Mutating a minibinder against a DUF4387 domain-containing protein

The target is a bacterial DUF4387 domain-containing protein.

Target sequence: MRLRDLASTIRSKNAGVDLITFDILFKTREAYERAKACPALSREGIARLFRIPGDRIYSYVTFDPALAIKFTLRRQRPSGSAGEHDLFGAQQYAPLLDVEVS

Starting binder: SEESEYEGVVLSDEEARSLMEIIAVLFEKTREHKKLSQDDKYFVVSRLMDLYEFLQKGNYGRYAYLARKLSKDKKFVKLVRKLFQ

In silico complex, binder last:
Amino acid sequence: MRLRDLASTIRSKNAGVDLITFDILFKTREAYERAKACPALSREGIARLFRIPGDRIYSYVTFDPALAIKFTLRRQRPSGSAGEHDLFGAQQYAPLLDVEVS
Amino acid sequence: SEESEYEGVVLSDEEARSLMEIIAVLFEKTREHKKLSQDDKYFVVSRLMDLYEFLQKGNYGRYAYLARKLSKDKKFVKLVRKLFQ
Repeated sequence: MRLRDLASTIRSKNAGVDLITFDILFKTREAYERAKACPALSREGIARLFRIPGDRIYSYVTFDPALAIKFTLRRQRPSGSAGEHDLFGAQQYAPLLDVEVS
Repeated sequence: SEESEYEGVVLSDEEARSLMEIIAVLFEKTREHKKLSQDDKYFVVSRLMDLYEFLQKGNYGRYAYLARKLSKDKKFVKLVRKLFQ
């Protein structure tokens, strides 16, 4: 099943000048527990999904009472390049939508 | 600044835990609410998660500041009140 089918909400928001936070709220505890156990949605999986070094993951938290996974990415400002944040070319949470969750 | 007024705020472990338990109840009430839109549920939950995380990490100054701002936020107050109606 895809993440978009298990989540009731997938959103992102700015968390200051250099940070962006992603919130994934699940429809049921079962969906949440499957996602928590999914390697593709682990801290390391998020780094691979967004094609970023692990040190750009500022925080990664699971919230059992909220049935939520929340993580914050640090924006990278590469020397001599513009628009680094546009690496994905879509809404910032878009890479999450089609992640396969077993 | 207004935020700096809260830098020295300290809560006991018991106080912090009690607040986190209240927030946990609010997560459930929001998730299970039958009439709130998904956007309104997210508006409430995302702010509650910030409060919860500050308490969990012992960042009581930032907790107190955000709690104060939310107590003045008409949309947040309105939606939280609906959870108890």

All structures, and all verdicts on whether binding rises, falls or holds, are computed rather than measured.

Q: How does mutating the binder's serine 1 to asparagine, alanine 16 to threonine and asparagine 59 to glutamine change affinity?

A: It probably raises it. None of these positions steadily touches the target before or after, so contacts do not explain the gain. This variant becomes the template, the best design so far, on which further mutations are made and judged.

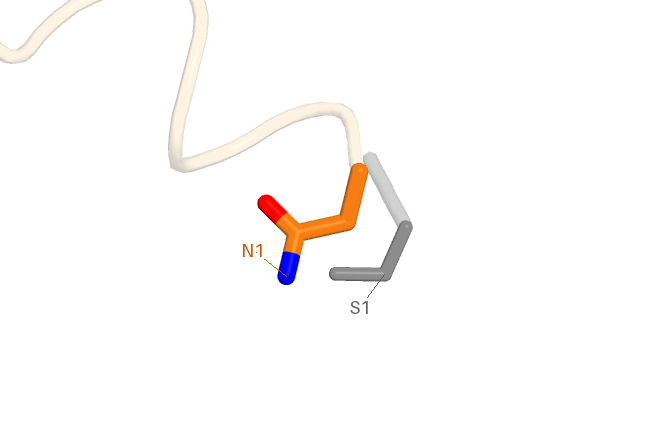
Serine 1 to asparagine, old side chain gray and new orange, with no target residue (otherwise blue) near enough to draw. Dashes in these pictures mark polar contacts in a single prediction; the text goes by what most predictions agree on, which may be fewer bonds.

Q: Could leucine 36 to methionine and aspartate 50 to asparagine weaken the interaction?

A: Unlikely; they should strengthen it greatly. On binder helix 3, position 50 trades a salt bridge with target Lys70 for a hydrogen bond. Binder Glu53 already pairs with that lysine, so a neutral amide may suit better than another acid. Loop position 36 makes no steady contact, but its contribution cannot be separated. Both mutations join the template.

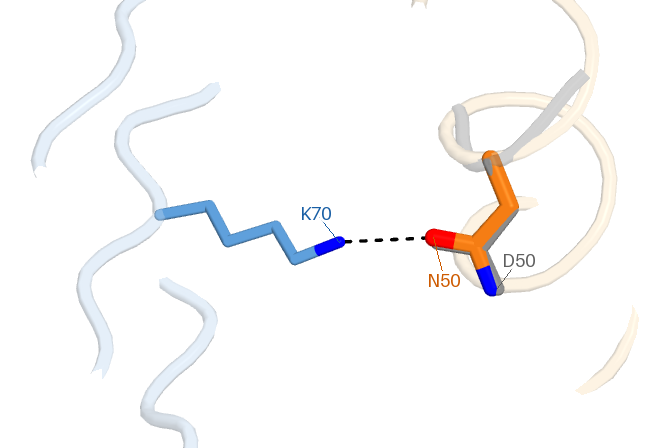
Aspartate 50 to asparagine, beside target Lys70.

Q: Is complex formation favoured or disfavoured by alanine 24 to leucine, methionine 49 to leucine and asparagine 50 to phenylalanine?

A: Strongly disfavoured, by prediction, with no reliable placement of the binder. In the template, Ala24 rests on target Pro65 and Met49 on target Phe63, Ala66, Ala68 and Lys70. Branched leucines may fit poorly there, and phenylalanine cannot replace Asn50's hydrogen bond.

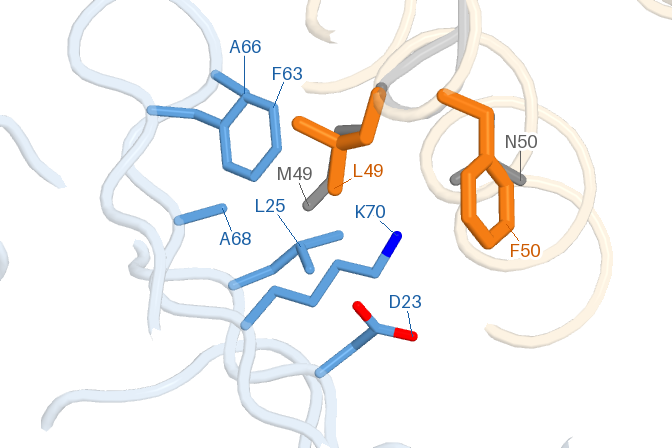
Methionine 49 to leucine and asparagine 50 to phenylalanine, overlaid on the template's pose near target Phe63 and Lys70.

Q: Is the variant with arginine 31 to valine, tyrosine 42 to tryptophan, asparagine 50 to tyrosine and tyrosine 52 to valine worse at binding than the template?

A: Yes, it is predicted to be far worse, and its position is uncertain. Possible costs include binder Tyr42's hydrogen bond to target Asp23, and the ring that binder Tyr52 lays against target Phe63 and Pro65.

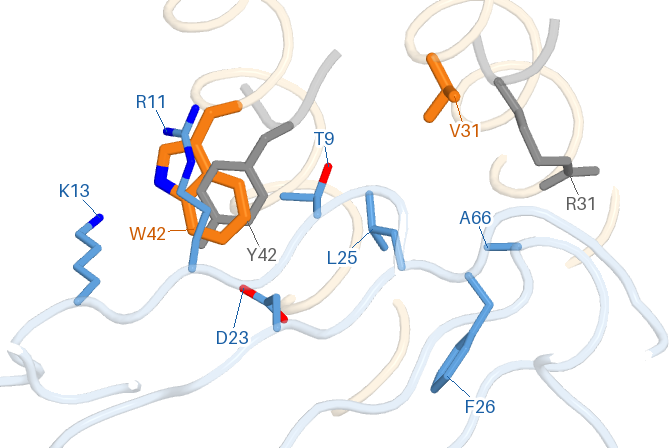
Tyrosine 42 to tryptophan and arginine 31 to valine, with target Arg11, Asp23 and Ala66.

Q: Is alanine 24 to tyrosine, with phenylalanine 27 to tryptophan and serine 46 to threonine, an upgrade?

A: No, a large predicted downgrade, without a trustworthy bound structure. The template's helix 2 meets target Pro65 through Ala24 and Phe27, where larger rings may not fit. Binder Ser46 only grazes target Asp23.

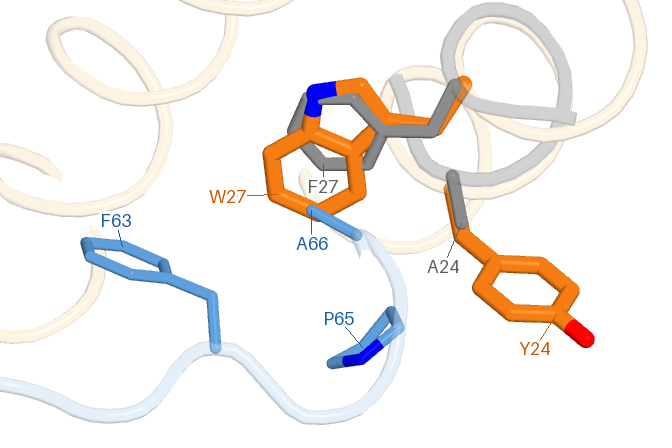
Phenylalanine 27 to tryptophan and alanine 24 to tyrosine, with target Phe63, Pro65 and Ala66.

Q: Do alanine 24 to leucine, arginine 31 to tryptophan and valine 45 to phenylalanine leave binding intact?

A: No, they are expected to impair it severely, and no dependable pose emerges. The original residues lie against target Pro65, Leu67 and Leu25 respectively. Each replacement adds bulk, which may hold the surfaces apart.

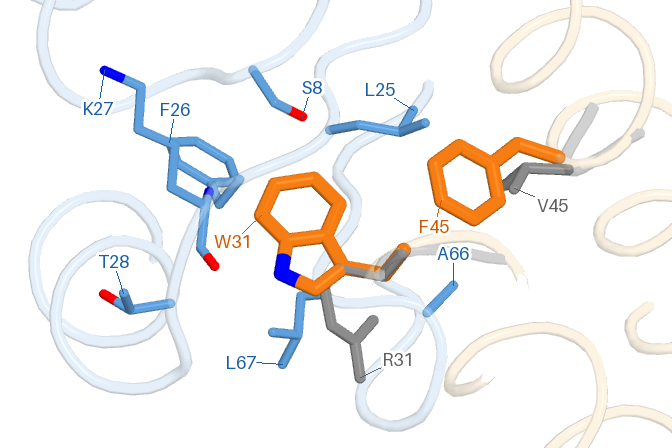
Arginine 31 to tryptophan and valine 45 to phenylalanine, overlaid on the template's pose near target Leu25 and Leu67.

Q: How do phenylalanine 27 to leucine, glutamine 38 to serine, valine 45 to isoleucine and serine 46 to threonine change affinity?

A: They probably lower it sharply. Binder Leu27 still meets target Pro65 and Ala66, and Ile45 still meets target Leu25. Only glancing contacts change at 38 and 46, leaving the size of the drop unexplained.

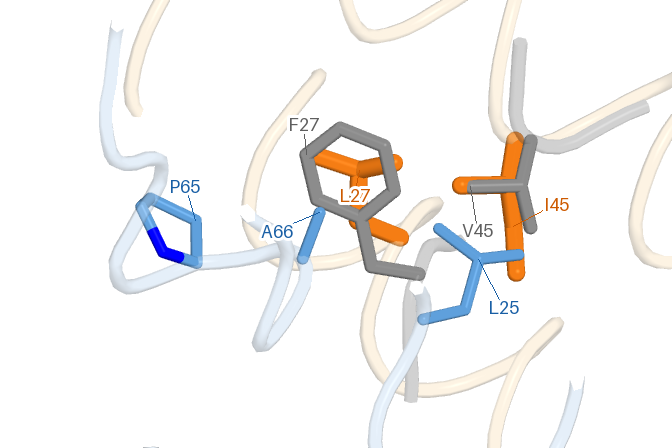
Phenylalanine 27 to leucine and valine 45 to isoleucine, with target Leu25, Pro65 and Ala66.

Q: Could glutamine 38 to glutamate, glutamate 53 to aspartate and alanine 64 to arginine weaken the interaction?

A: Unlikely; it should stay similar. Binder Glu38 gains a salt bridge to target Lys27, while target Lys70 loses its bridge to the shortened residue 53 and its contacts with binder Met49 and Asn50. Gain and loss may cancel, with binder Arg64 making no steady contact. The template stays unchanged.

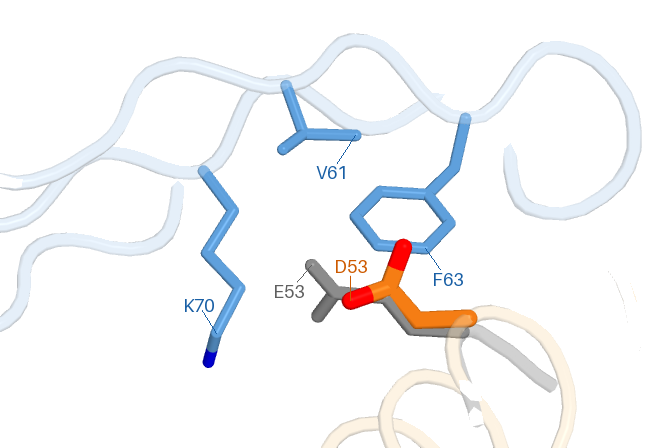
Glutamate 53 to aspartate, with target Val61, Phe63 and Lys70.

Q: Is complex formation favoured or disfavoured by glutamine 38 to asparagine, methionine 49 to isoleucine and glutamate 53 to glutamine?

A: Heavily disfavoured, as modelled. The binder shifts, and its positions 49, 50 and 53 all release target Lys70, while Ile49 also misses target Ala68. A new hydrogen bond from Asn38 to the backbone of target Ser8 apparently cannot compensate.

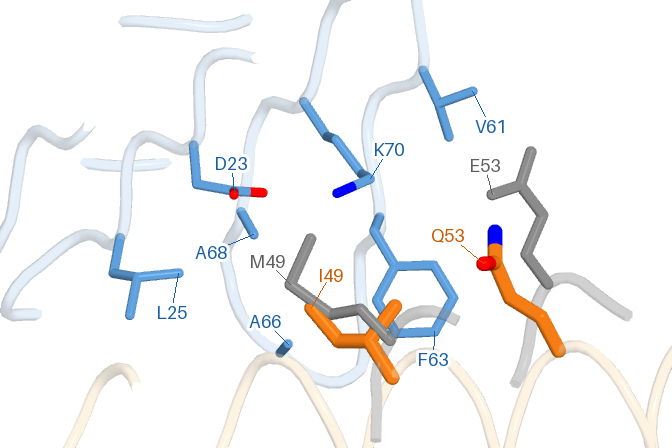
Methionine 49 to isoleucine and glutamate 53 to glutamine, with target Phe63, Ala68 and Lys70.

Q: Does the variant with glutamine 38 to asparagine, aspartate 39 to serine, tyrosine 52 to phenylalanine and glutamate 53 to alanine bind worse than the template?

A: Yes, far worse in prediction. The binder sits differently, with no mutated position in steady contact. Removing the acids that pair with target Arg11 and Lys70 plausibly unmoors helix 3.

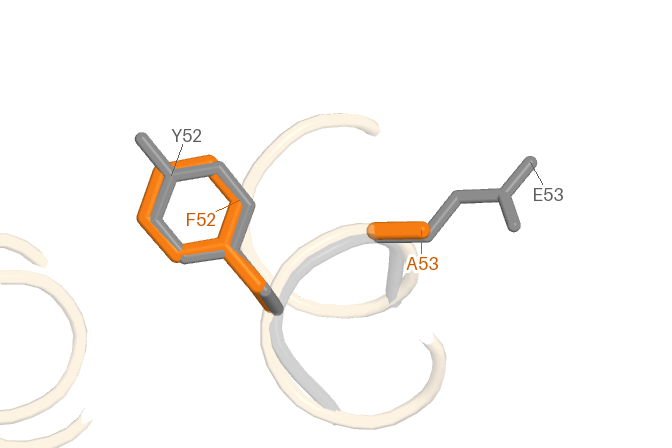
Glutamate 53 to alanine and tyrosine 52 to phenylalanine, with the template overlaid on the variant's pose.

Q: Is arginine 31 to valine, with glutamine 38 to glutamate and serine 46 to glutamine, an upgrade?

A: No, a steep computed downgrade. Helix 2 gains contacts, including Val31 with target Ala66, but binder Met49 loses target Ala66 and Ala68, and binder Tyr52 loses target Pro65. Glu38 forms no salt bridge here. Helix 2's new packing may come at helix 3's expense.

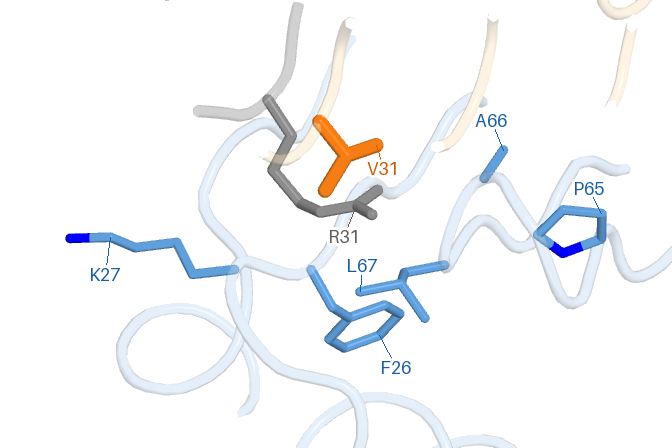
Arginine 31 to valine, with target Ala66 and Leu67.

Q: Do glutamate 28 to lysine, glutamine 38 to glutamate, glutamine 56 to methionine and tyrosine 65 to phenylalanine leave binding intact?

A: Yes, and they are predicted to improve it. Binder Glu38 pairs with target Lys27, and the nonpolar Met56 reaches target Val61, which glutamine did not. These additions at opposite ends of helix 3 may outweigh Met49 losing target Ala66. Binder positions 28 and 65 make no steady contact. All four mutations enter the template.

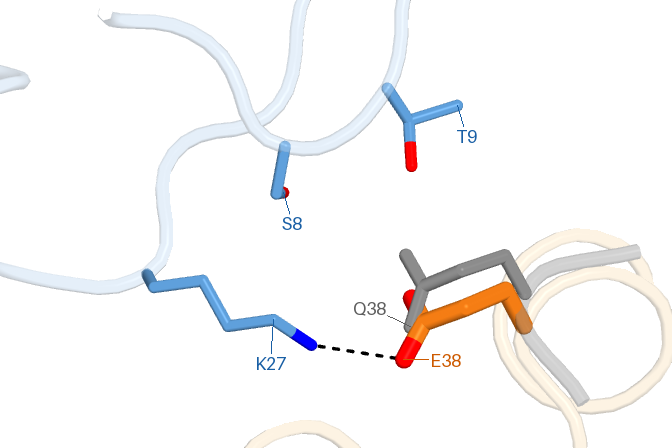
Glutamine 38 to glutamate, with target Ser8, Thr9 and Lys27.

Q: How do aspartate 39 to phenylalanine, lysine 41 to glutamate and asparagine 50 to glutamate change affinity?

A: They probably lower it greatly. The binder shifts, losing position 39's salt bridge to target Arg11 and position 50's hydrogen bond to target Lys70. Removing binder Lys41's positive charge from beside target Lys27 looks helpful, but any benefit is masked.

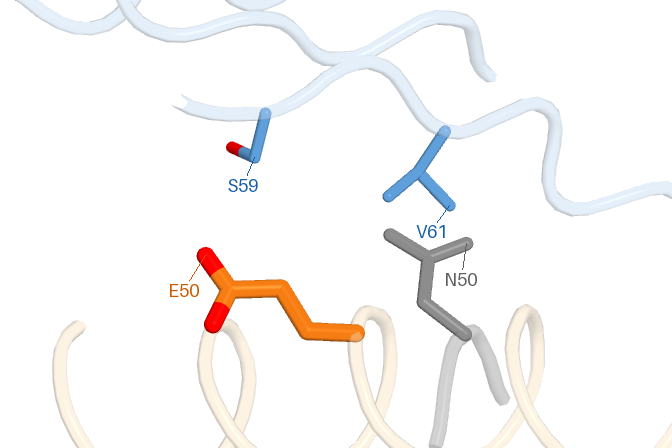
Asparagine 50 to glutamate near target Ser59 and Val61, with the template overlaid on the variant's pose.

Q: Could arginine 31 to glutamate, glutamate 38 to aspartate and serine 46 to glutamine weaken the interaction?

A: Yes, they likely weaken it greatly. Binder Arg31 lies along target Lys27 and Leu67, whereas Glu31 merely brushes the lysine. Asp38 keeps its charge but loses the salt bridge, suggesting that reach matters. Binder Met56 also leaves target Val61.

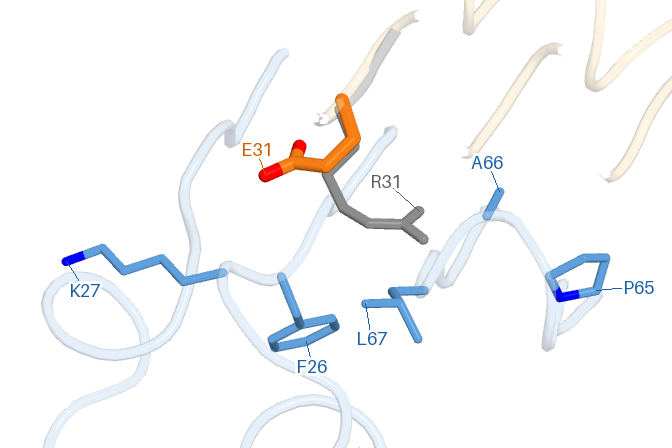
Arginine 31 to glutamate, with target Lys27 and Leu67.

Q: Is complex formation favoured or disfavoured by glutamate 53 to glutamine and methionine 56 to lysine?

A: It is predicted to be strongly disfavoured. Neutral Gln53 still touches target Phe63 but cannot form a salt bridge with target Lys70, and binder Asn50's hydrogen bond goes too. Lys56 gives up target Val61, perhaps because a charge suits that nonpolar spot poorly.

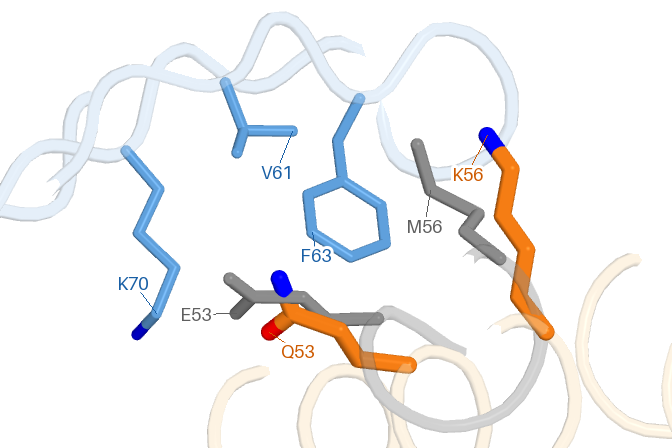
Glutamate 53 to glutamine and methionine 56 to lysine, with target Val61, Phe63 and Lys70.

Q: Is the variant with arginine 31 to isoleucine, lysine 41 to aspartate, tyrosine 42 to glutamate and serine 46 to lysine worse at binding than the template?

A: Yes, far worse as computed, with no reliable pose. Glu42 replaces a hydrogen-bonding ring with an acid that may repel target Asp23, and Lys46 could be repelled by target Lys13.

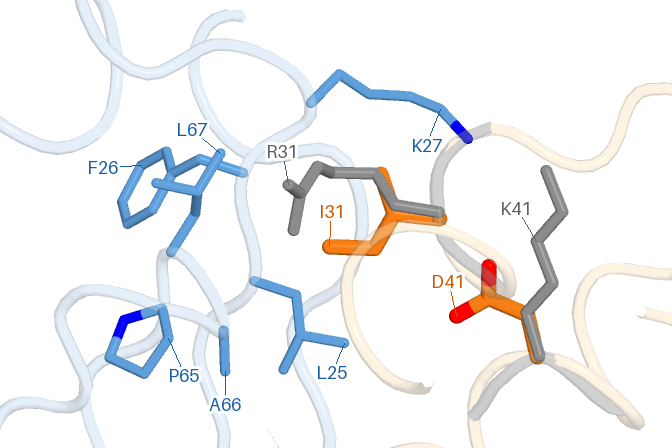
Arginine 31 to isoleucine and lysine 41 to aspartate, overlaid on the template's pose near target Lys27 and Leu67.

Q: Is arginine 31 to methionine, with valine 45 to phenylalanine, an upgrade?

A: No, a large predicted downgrade, and the binder's placement is unresolved. Phenylalanine may crowd target Leu25, where valine fits. However, both variants carrying it also replace binder Arg31, so neither mutation can be blamed alone.

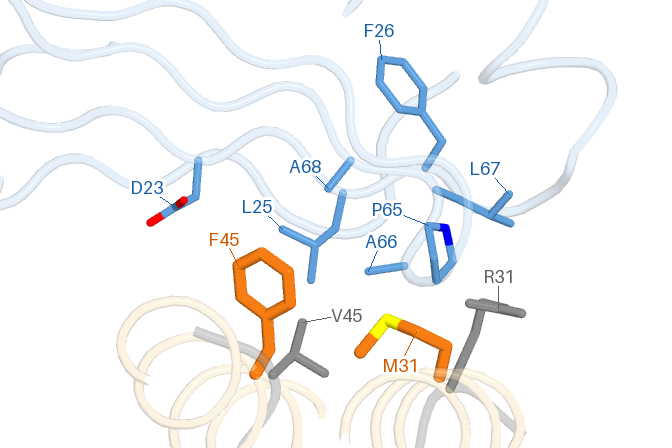
Arginine 31 to methionine and valine 45 to phenylalanine, with target Leu25 and Leu67.

The best design carries Asn1, Thr16, Lys28, Met36, Glu38, Asn50, Met56, Gln59 and Phe65. Its interface is confidently modelled, and it is predicted to bind far better than the start.

Final binder: NEESEYEGVVLSDEETRSLMEIIAVLFKKTREHKKMSEDDKYFVVSRLMNLYEFLMKGQYGRYAFLARKLSKDKKFVKLVRKLFQ

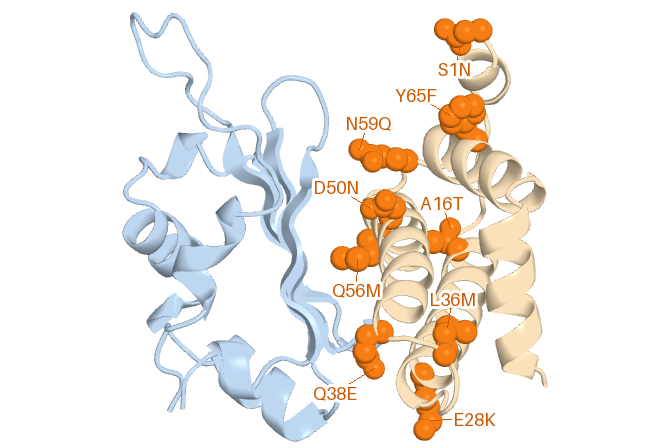
The final complex, target pale blue and binder pale orange, with mutated side chains as orange spheres.

The predictions favour a binder whose helix 3 matches the target's positive charges: Glu38 for target Lys27, Asp39 for target Arg11, and Glu53 with neutral Asn50 for target Lys70. Binder Tyr42 adds a hydrogen bond to target Asp23.

They also favour closely fitted packing. Small Ala24 and aromatic Phe27 and Tyr52 meet target Pro65, long Arg31 reaches target Leu67, compact Val45 meets target Leu25, and flexible Met49 and Met56 cover target Phe63 and Val61 respectively.

Because the mutations come in groups, the cautions for single positions are inferences. The predictions argue against extra bulk at binder positions 24, 27 and 45, branching at 49, rings or acids at 50, replacing Arg31 or Tyr42, and shortening or neutralising the acids that reach the target's lysines and arginine.